User: The target is a glutathione transferase from rosids.

Target sequence: MGHQYGKKGEELVFWNSQKQAVVSNWIDVEDHKFEPPALELISELLTKPRNGLAPDLAVVAKAEAQLAKVLDVYEARLAEFKYLAADNYTIADVLHLPNLQALMETPAKKLIESRARVSAWCSEILARPAWAKVVEMKLKAHA

Starting minibinder: MSPEERLERLLRKAGLSEEDRKIFKAAIEDAEDEEELEEYIEYFEKNGVDRYFDKIRRFFDRED

Folding the sequences together gives this model.
Amino acid sequence: MGHQYGKKGEELVFWNSQKQAVVSNWIDVEDHKFEPPALELISELLTKPRNGLAPDLAVVAKAEAQLAKVLDVYEARLAEFKYLAADNYTIADVLHLPNLQALMETPAKKLIESRARVSAWCSEILARPAWAKVVEMKLKAHA
Amino acid sequence: MSPEERLERLLRKAGLSEEDRKIFKAAIEDAEDEEELEEYIEYFEKNGVDRYFDKIRRFFDRED
Repeated sequence: MGHQYGKKGEELVFWNSQKQAVVSNWIDVEDHKFEPPALELISELLTKPRNGLAPDLAVVAKAEAQLAKVLDVYEARLAEFKYLAADNYTIADVLHLPNLQALMETPAKKLIESRARVSAWCSEILARPAWAKVVEMKLKAHA
Repeated sequence: MSPEERLERLLRKAGLSEEDRKIFKAAIEDAEDEEELEEYIEYFEKNGVDRYFDKIRRFFDRED
């Protein structure tokens, strides 16, 4: 496909294809880099304490170090784009919402709060009306 | 087929209950226009819905 030449219709197809590739890369980063340490921290710092179990501090320290490296990458990325994959909100941002919501309920939120751009991004996407509605639906389901 | 109909079909094919389908749809409700919704649907058609639904389900099952 002639994706690089300047005709408006063909240029749009080219930019959508490039955007899809960038979005796909950031989806993979979420799945393979962000989520594993995030889930470990949620398990140790939210789930276990609520079930009366103490966190394994060695596991926590390792997961925090792993997540910090990921968030450093996010901090640099967000200096160049408003959202992770682009200047507009995409599925790459959406995929973070469940684990970000949970992380912000734990002491590991310090890793996000210490990074100005990551903190702003996290606060903004968690505050979106669609996600707030999902949180409300969860609260009603447990009431 | 509309994006909304395509999504409903994907969610039913994945075995989501009516309640779970409502939760999933709410989570992506703020797509700004039909092109953005189409991008989400194309992603789910290619990759399935289970990855994101599992993230939502873990969130919901967490009572706290």

All structures and binding effects here are computed predictions, not laboratory results.

The first step is F44I, in the binder's third helix, where F44 rests against the target's I91. What happens?

Expert: Predicted binding is about the same, so the starting design remains the parent sequence. I44 still meets I91, while the binder's Y40 picks up the target's V94 and its Y52 lets go of it. A nonpolar side chain seems sufficient here, with or without a ring.

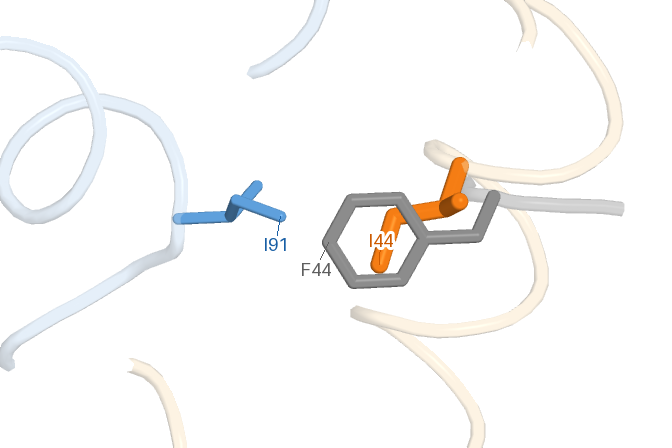
F44I beside the target's I91, with the old side chain in gray, the new one in orange and target residues in blue. Dashes in these pictures mark polar contacts in a single prediction; a bond that most other predictions lack is treated as absent in the text.

User: What about E35V, in the same helix? The binder's E35 only grazes the target's N16.

Expert: Predicted binding hardly moves, and the mutation is not kept. V35 has no lasting contact with the target, so the position probably contributes little with either residue.

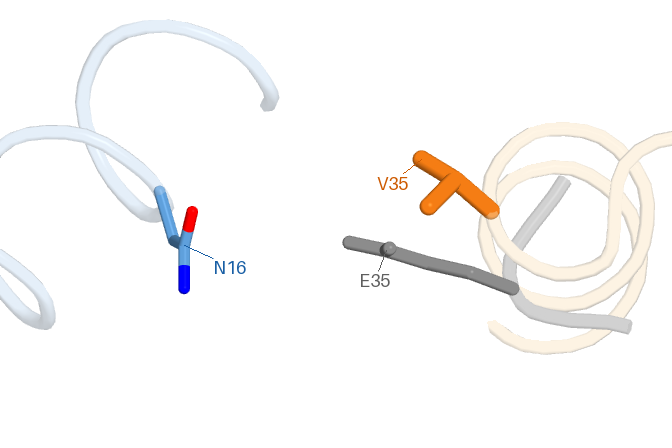
E35V, shown with the target's N16.

User: The next step combines I56P and F59Y in the fourth helix. I56 just brushes the target's P98, while F59 lies against P98, Q101, W131 and K138 and hydrogen-bonds to K138 through the backbone.

Expert: This is expected to be a far weaker binder, and both mutations are dropped. No reliable bound arrangement emerges, so there are no new contacts to read. Proline lacks the backbone NH that a helix needs, and tyrosine adds a hydroxyl to a closely surrounded site. Either could be responsible.

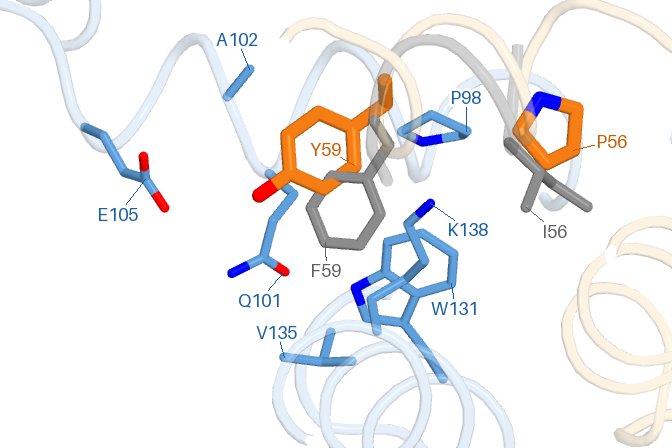
F59Y and I56P, with target residues including P98, Q101, W131 and K138.

User: And I56L with R62L? Position 56 again starts from its slight touch on P98. R62, in the binder's tail, leans on the target's I42 and makes a backbone hydrogen bond to K138.

Expert: Predicted binding is stronger, and this becomes the parent sequence. L56 reaches the target's W131. L62 keeps the I42 and K138 contacts and adds a backbone hydrogen bond to H142. Elsewhere, the binder's R51 gains the target's I27 and D28. Leucine plausibly suits the nonpolar W131 and I42, though the credit cannot be divided between the mutations.

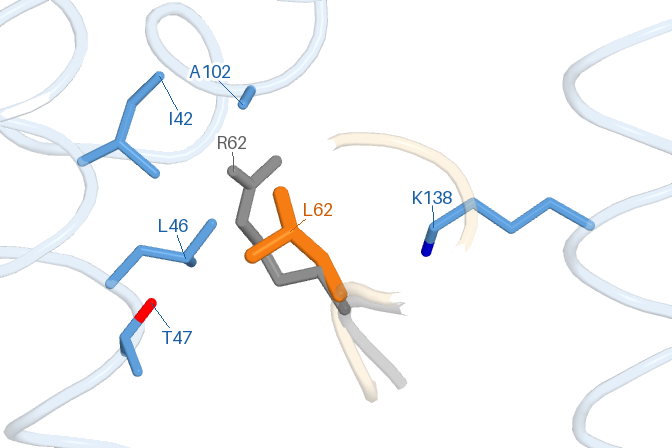
R62L, with the target's I42, L46, T47, A102 and K138.

User: What does F59L do on its own? F59 still sits against the target's P98, Q101, W131 and K138.

Expert: The result is expected to be a weaker binder, so F59 stays. L59 retains P98, Q101 and W131 and adds A102, but loses K138. The broad phenyl ring probably spans this site better than leucine can.

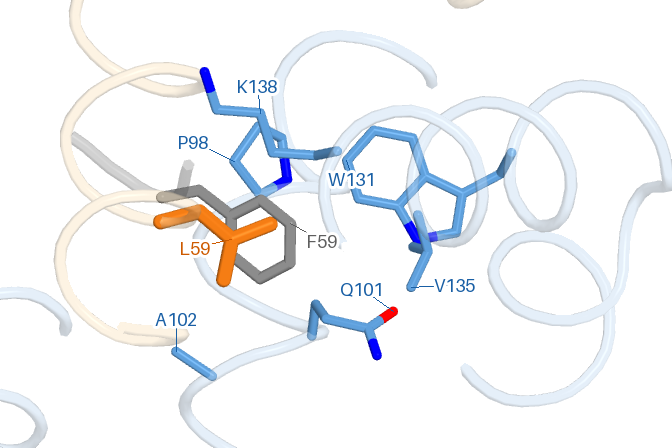
F59L among the target's P98, Q101, A102, W131 and K138.

User: Next is E36D in the third helix. E36 makes only glancing contact with the target's Y89.

Expert: There is no real change in predicted binding, and the parent sequence stands. D36 has no consistent partner on the target. Shortening a side chain that is scarcely engaged apparently costs little.

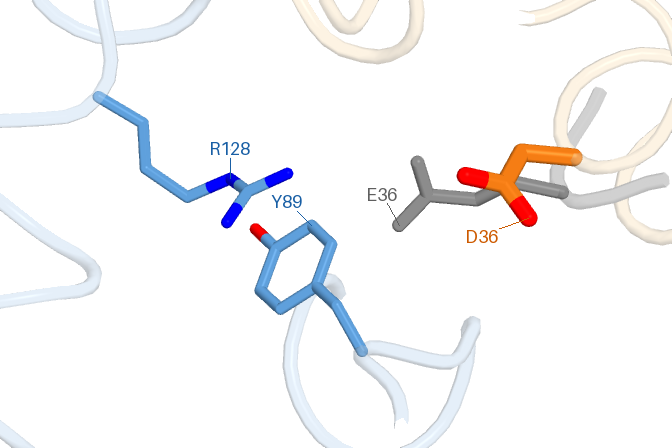
E36D, near the target's Y89 and R128.

User: How does L62N fare? L62 touches the target's I42, with backbone hydrogen bonds to K138 and H142.

Expert: Predicted binding is weaker, so the leucine is retained. N62 hydrogen-bonds to the target's T47 but gives up all of those contacts. Both leucine and the long stem of the original arginine can cover I42, which a short, polar asparagine seems unable to do.

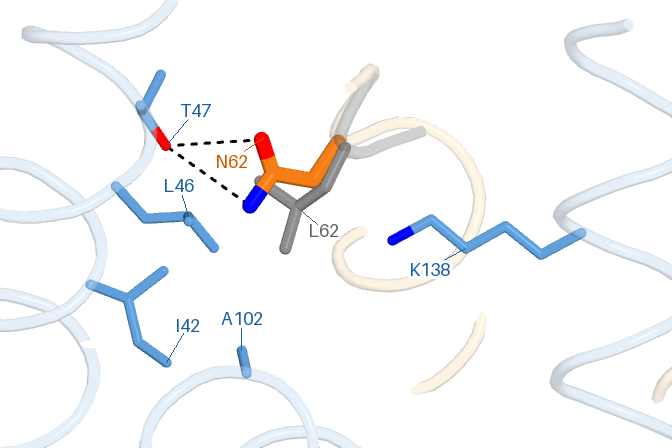
L62N, with the target's I42, L46, T47 and K138.

User: Its neighbor in the tail, E63, lies against the target's H142 and forms a backbone hydrogen bond with R50. What about E63D?

Expert: It leaves predicted binding essentially unchanged and is not adopted. D63 hydrogen-bonds to H142 and no longer meets R50, which may be a roughly even trade.

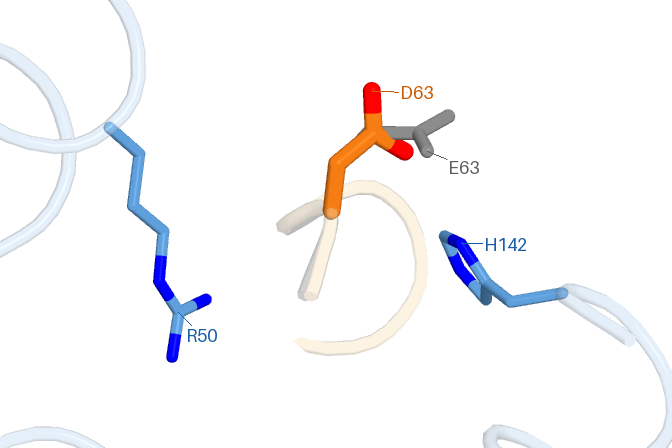
E63D, with the target's R50 and H142.

User: In the binder's second helix, I23 now only skims the target's V134 and M137. What does I23W do?

Expert: It gives what is expected to be a weaker binder, and I23 stays. W23 does settle against M137, while the binder's R51 loses I27 and D28 and its K55 loses E30. The bulky ring may shift the binder, but those same losses accompany the neutral E63D, so the contacts don't explain the result.

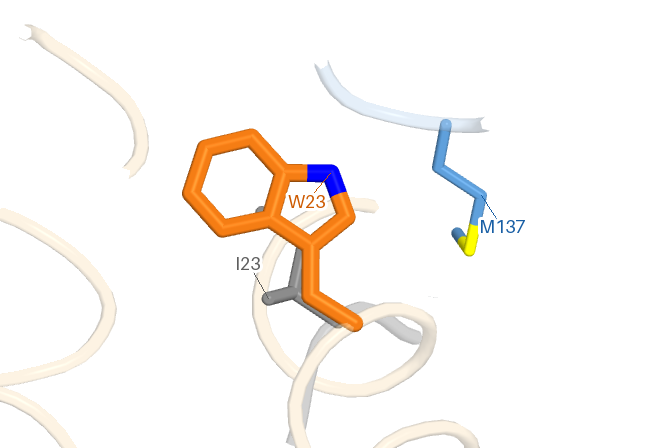
I23W beside the target's M137.

User: Then comes E29I, in a binder loop. E29 forms a salt bridge with the target's K133.

Expert: Predicted binding holds about level, and the parent sequence is unchanged. I29 loses the bridge and only brushes the target's A130. That charge pair seems dispensable, as those exposed to water often are.

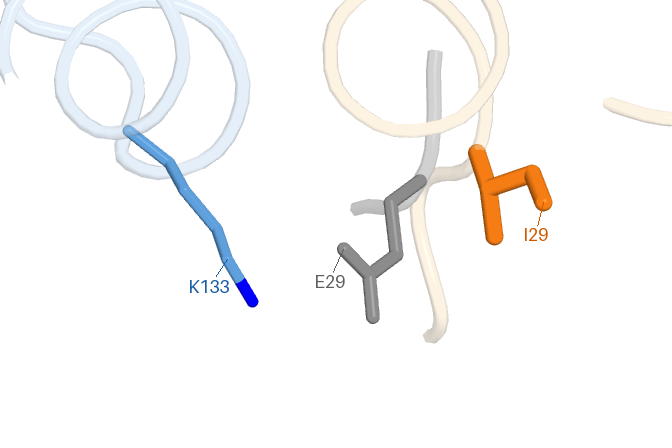
E29I, shown with the target's K133.

User: What about F60D together with D64L? F60, in the fourth helix, covers the target's M137, K138 and A141, with a backbone hydrogen bond to H142. D64, at the tip of the tail, pairs with the target's R50.

Expert: With this pair, predicted binding is weaker, and neither is kept. D60 is left with a backbone hydrogen bond to K138, and L64 rests on K138 without the R50 salt bridge. Replacing a ring with a charge on a largely nonpolar patch is a likely cost, but the lost bridge may matter too.

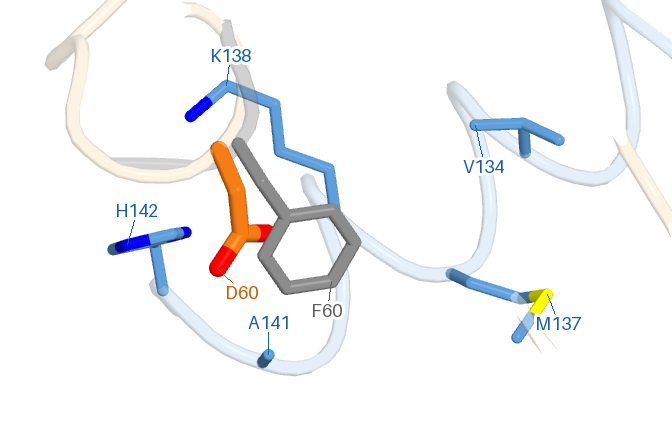
F60D, with the target's V134, M137, K138, A141 and H142.

User: The next step is Y52L, also in the fourth helix. Y52 contacts the target's V94, L95 and P98.

Expert: This is expected to be a stronger binder, and it takes over as the parent sequence. L52 keeps V94 and L95 but not P98. The binder's I23, R51 and F60 gain the target's M137, L95 and V134, respectively, although F60 loses A141 and L62 its bond to H142. A smaller, wholly nonpolar residue may fit this aliphatic patch better and let the surrounding side chains settle.

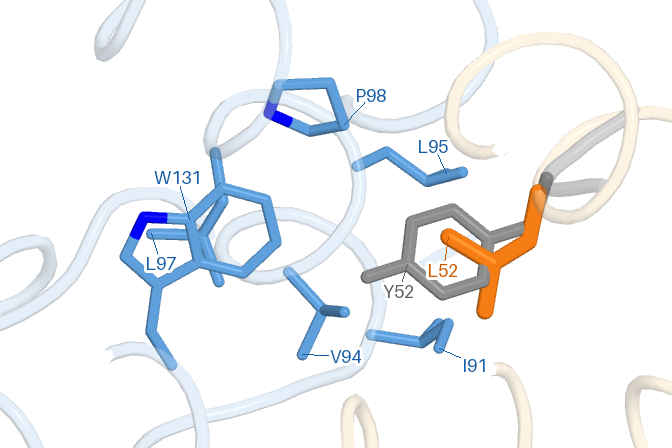
Y52L, with target residues including V94, L95, P98 and W131.

User: What happens with E63D in this new background? Here E63 has just its backbone hydrogen bond to the target's R50.

Expert: Again predicted binding is much the same, and E63 remains. D63 makes the same bond, consistent with a contact that depends little on side-chain length.

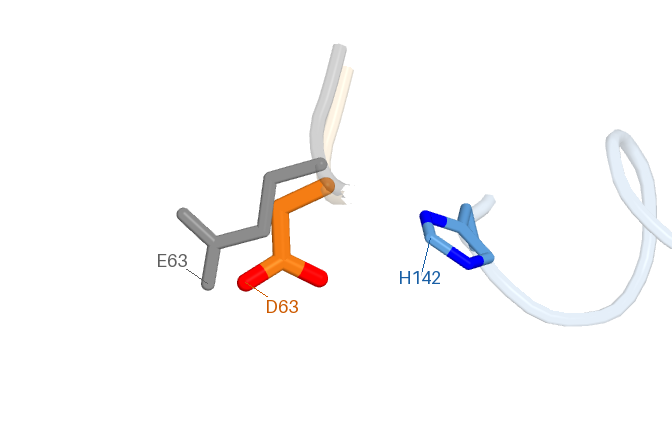
E63D, shown with the target's H142.

User: And E39F, in the third helix? E39 has a salt bridge with the target's K19.

Expert: Predicted binding comes out stronger, so F39 joins the parent sequence. The ring lies across the target's Q20 and V23, and the binder's E36 takes up the salt bridge with K19. The gain probably comes from covering more surface while K19 still has an acidic partner.

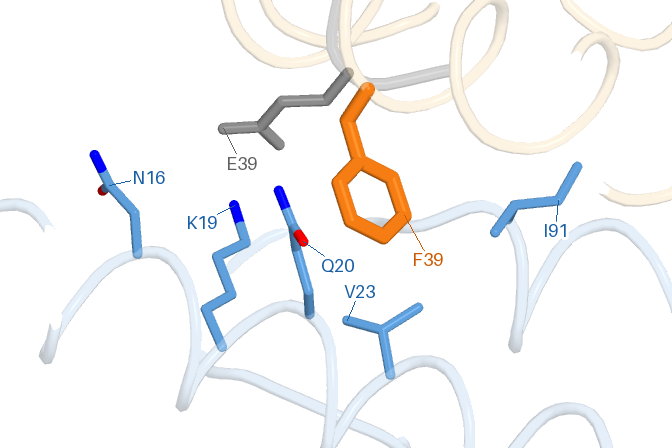
E39F, with the target's N16, K19, Q20, V23 and I91.

User: Now E36L is paired with F60N. E36 bridges to the target's K19 and hydrogen-bonds to N88. F60 lies over V134, M137 and K138, with its backbone bond to H142.

Expert: The pair is expected to make a weaker binder and is set aside. L36 loses its polar interactions and only grazes N88 and Y89, while N60 keeps just the backbone bond. Either loss could explain it, though the result echoes the earlier step that put a small polar residue at 60.

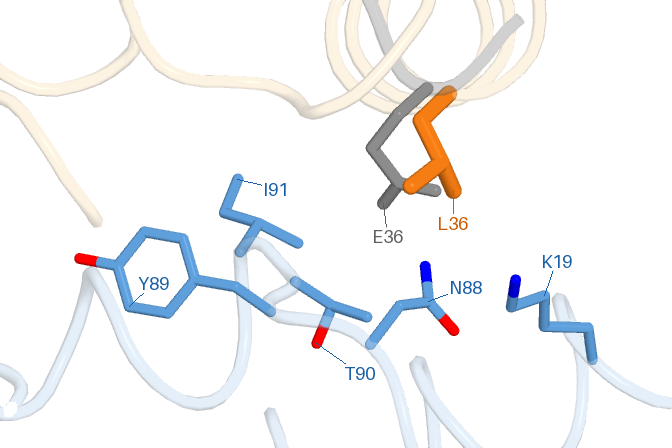
E36L, with target residues including K19, N88 and Y89.

User: What about D30V with R51M? The binder's loop residue D30 pairs with the target's R128 and touches A130. R51, in the fourth helix, lies along I27, D31 and L95 and forms salt bridges with D28 and D31.

Expert: Predicted binding is weaker, so the parent sequence stays as it is. V30 moves to the target's Y89 and V94, and M51 keeps the packing of R51 without its salt bridges. The binder's E36 also loses K19 and N88. Nonpolar contact apparently does not make up for the lost charge pairs, though neither mutation can be singled out.

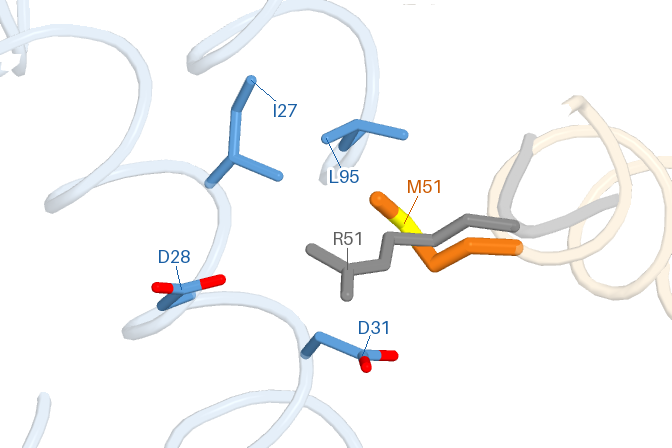
R51M, with the target's I27, D28, D31 and L95.

User: Which design comes out best overall?

Expert: The one carrying E39F, Y52L, I56L and R62L, which is expected to be a far stronger binder than the starting design.

Final sequence: MSPEERLERLLRKAGLSEEDRKIFKAAIEDAEDEEELEFYIEYFEKNGVDRLFDKLRRFFDLED

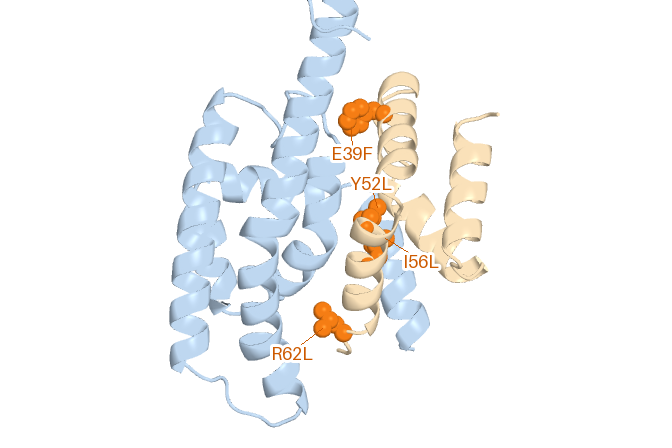
The final complex, with the target in pale blue, the binder in pale orange and the side chains that differ from the start as orange spheres.

User: So what does this target want from a binder?

Expert: The predictions favor a nonpolar core built on the binder's fourth helix and tail. That means leucine at 52 against the target's V94 and L95, phenylalanine at 59 among P98, Q101, W131 and K138, and leucine at 62 on I42. Leucine at 56 by W131 and phenylalanine at 60 over V134 and M137 also look useful, though neither is tested alone. In the third helix, they favor phenylalanine at 39 over Q20 and V23, while either phenylalanine or isoleucine at 44 serves for I91.

Around that core, the favored design matches charges: the binder's R51 with the target's D28 and D31, K55 with E30, D31 and E35, D30 with R128, and E36 with K19. The evidence for these is indirect, and binder positions 29, 35 and 63 tolerate the substitutions tried.

The predictions argue against leucine at 59, asparagine at 62 and tryptophan at 23. Less certainly, since these come from paired mutations, they also discourage proline within the fourth helix, small polar residues at 60, and nonpolar replacements for the charges at 30, 36 and 51.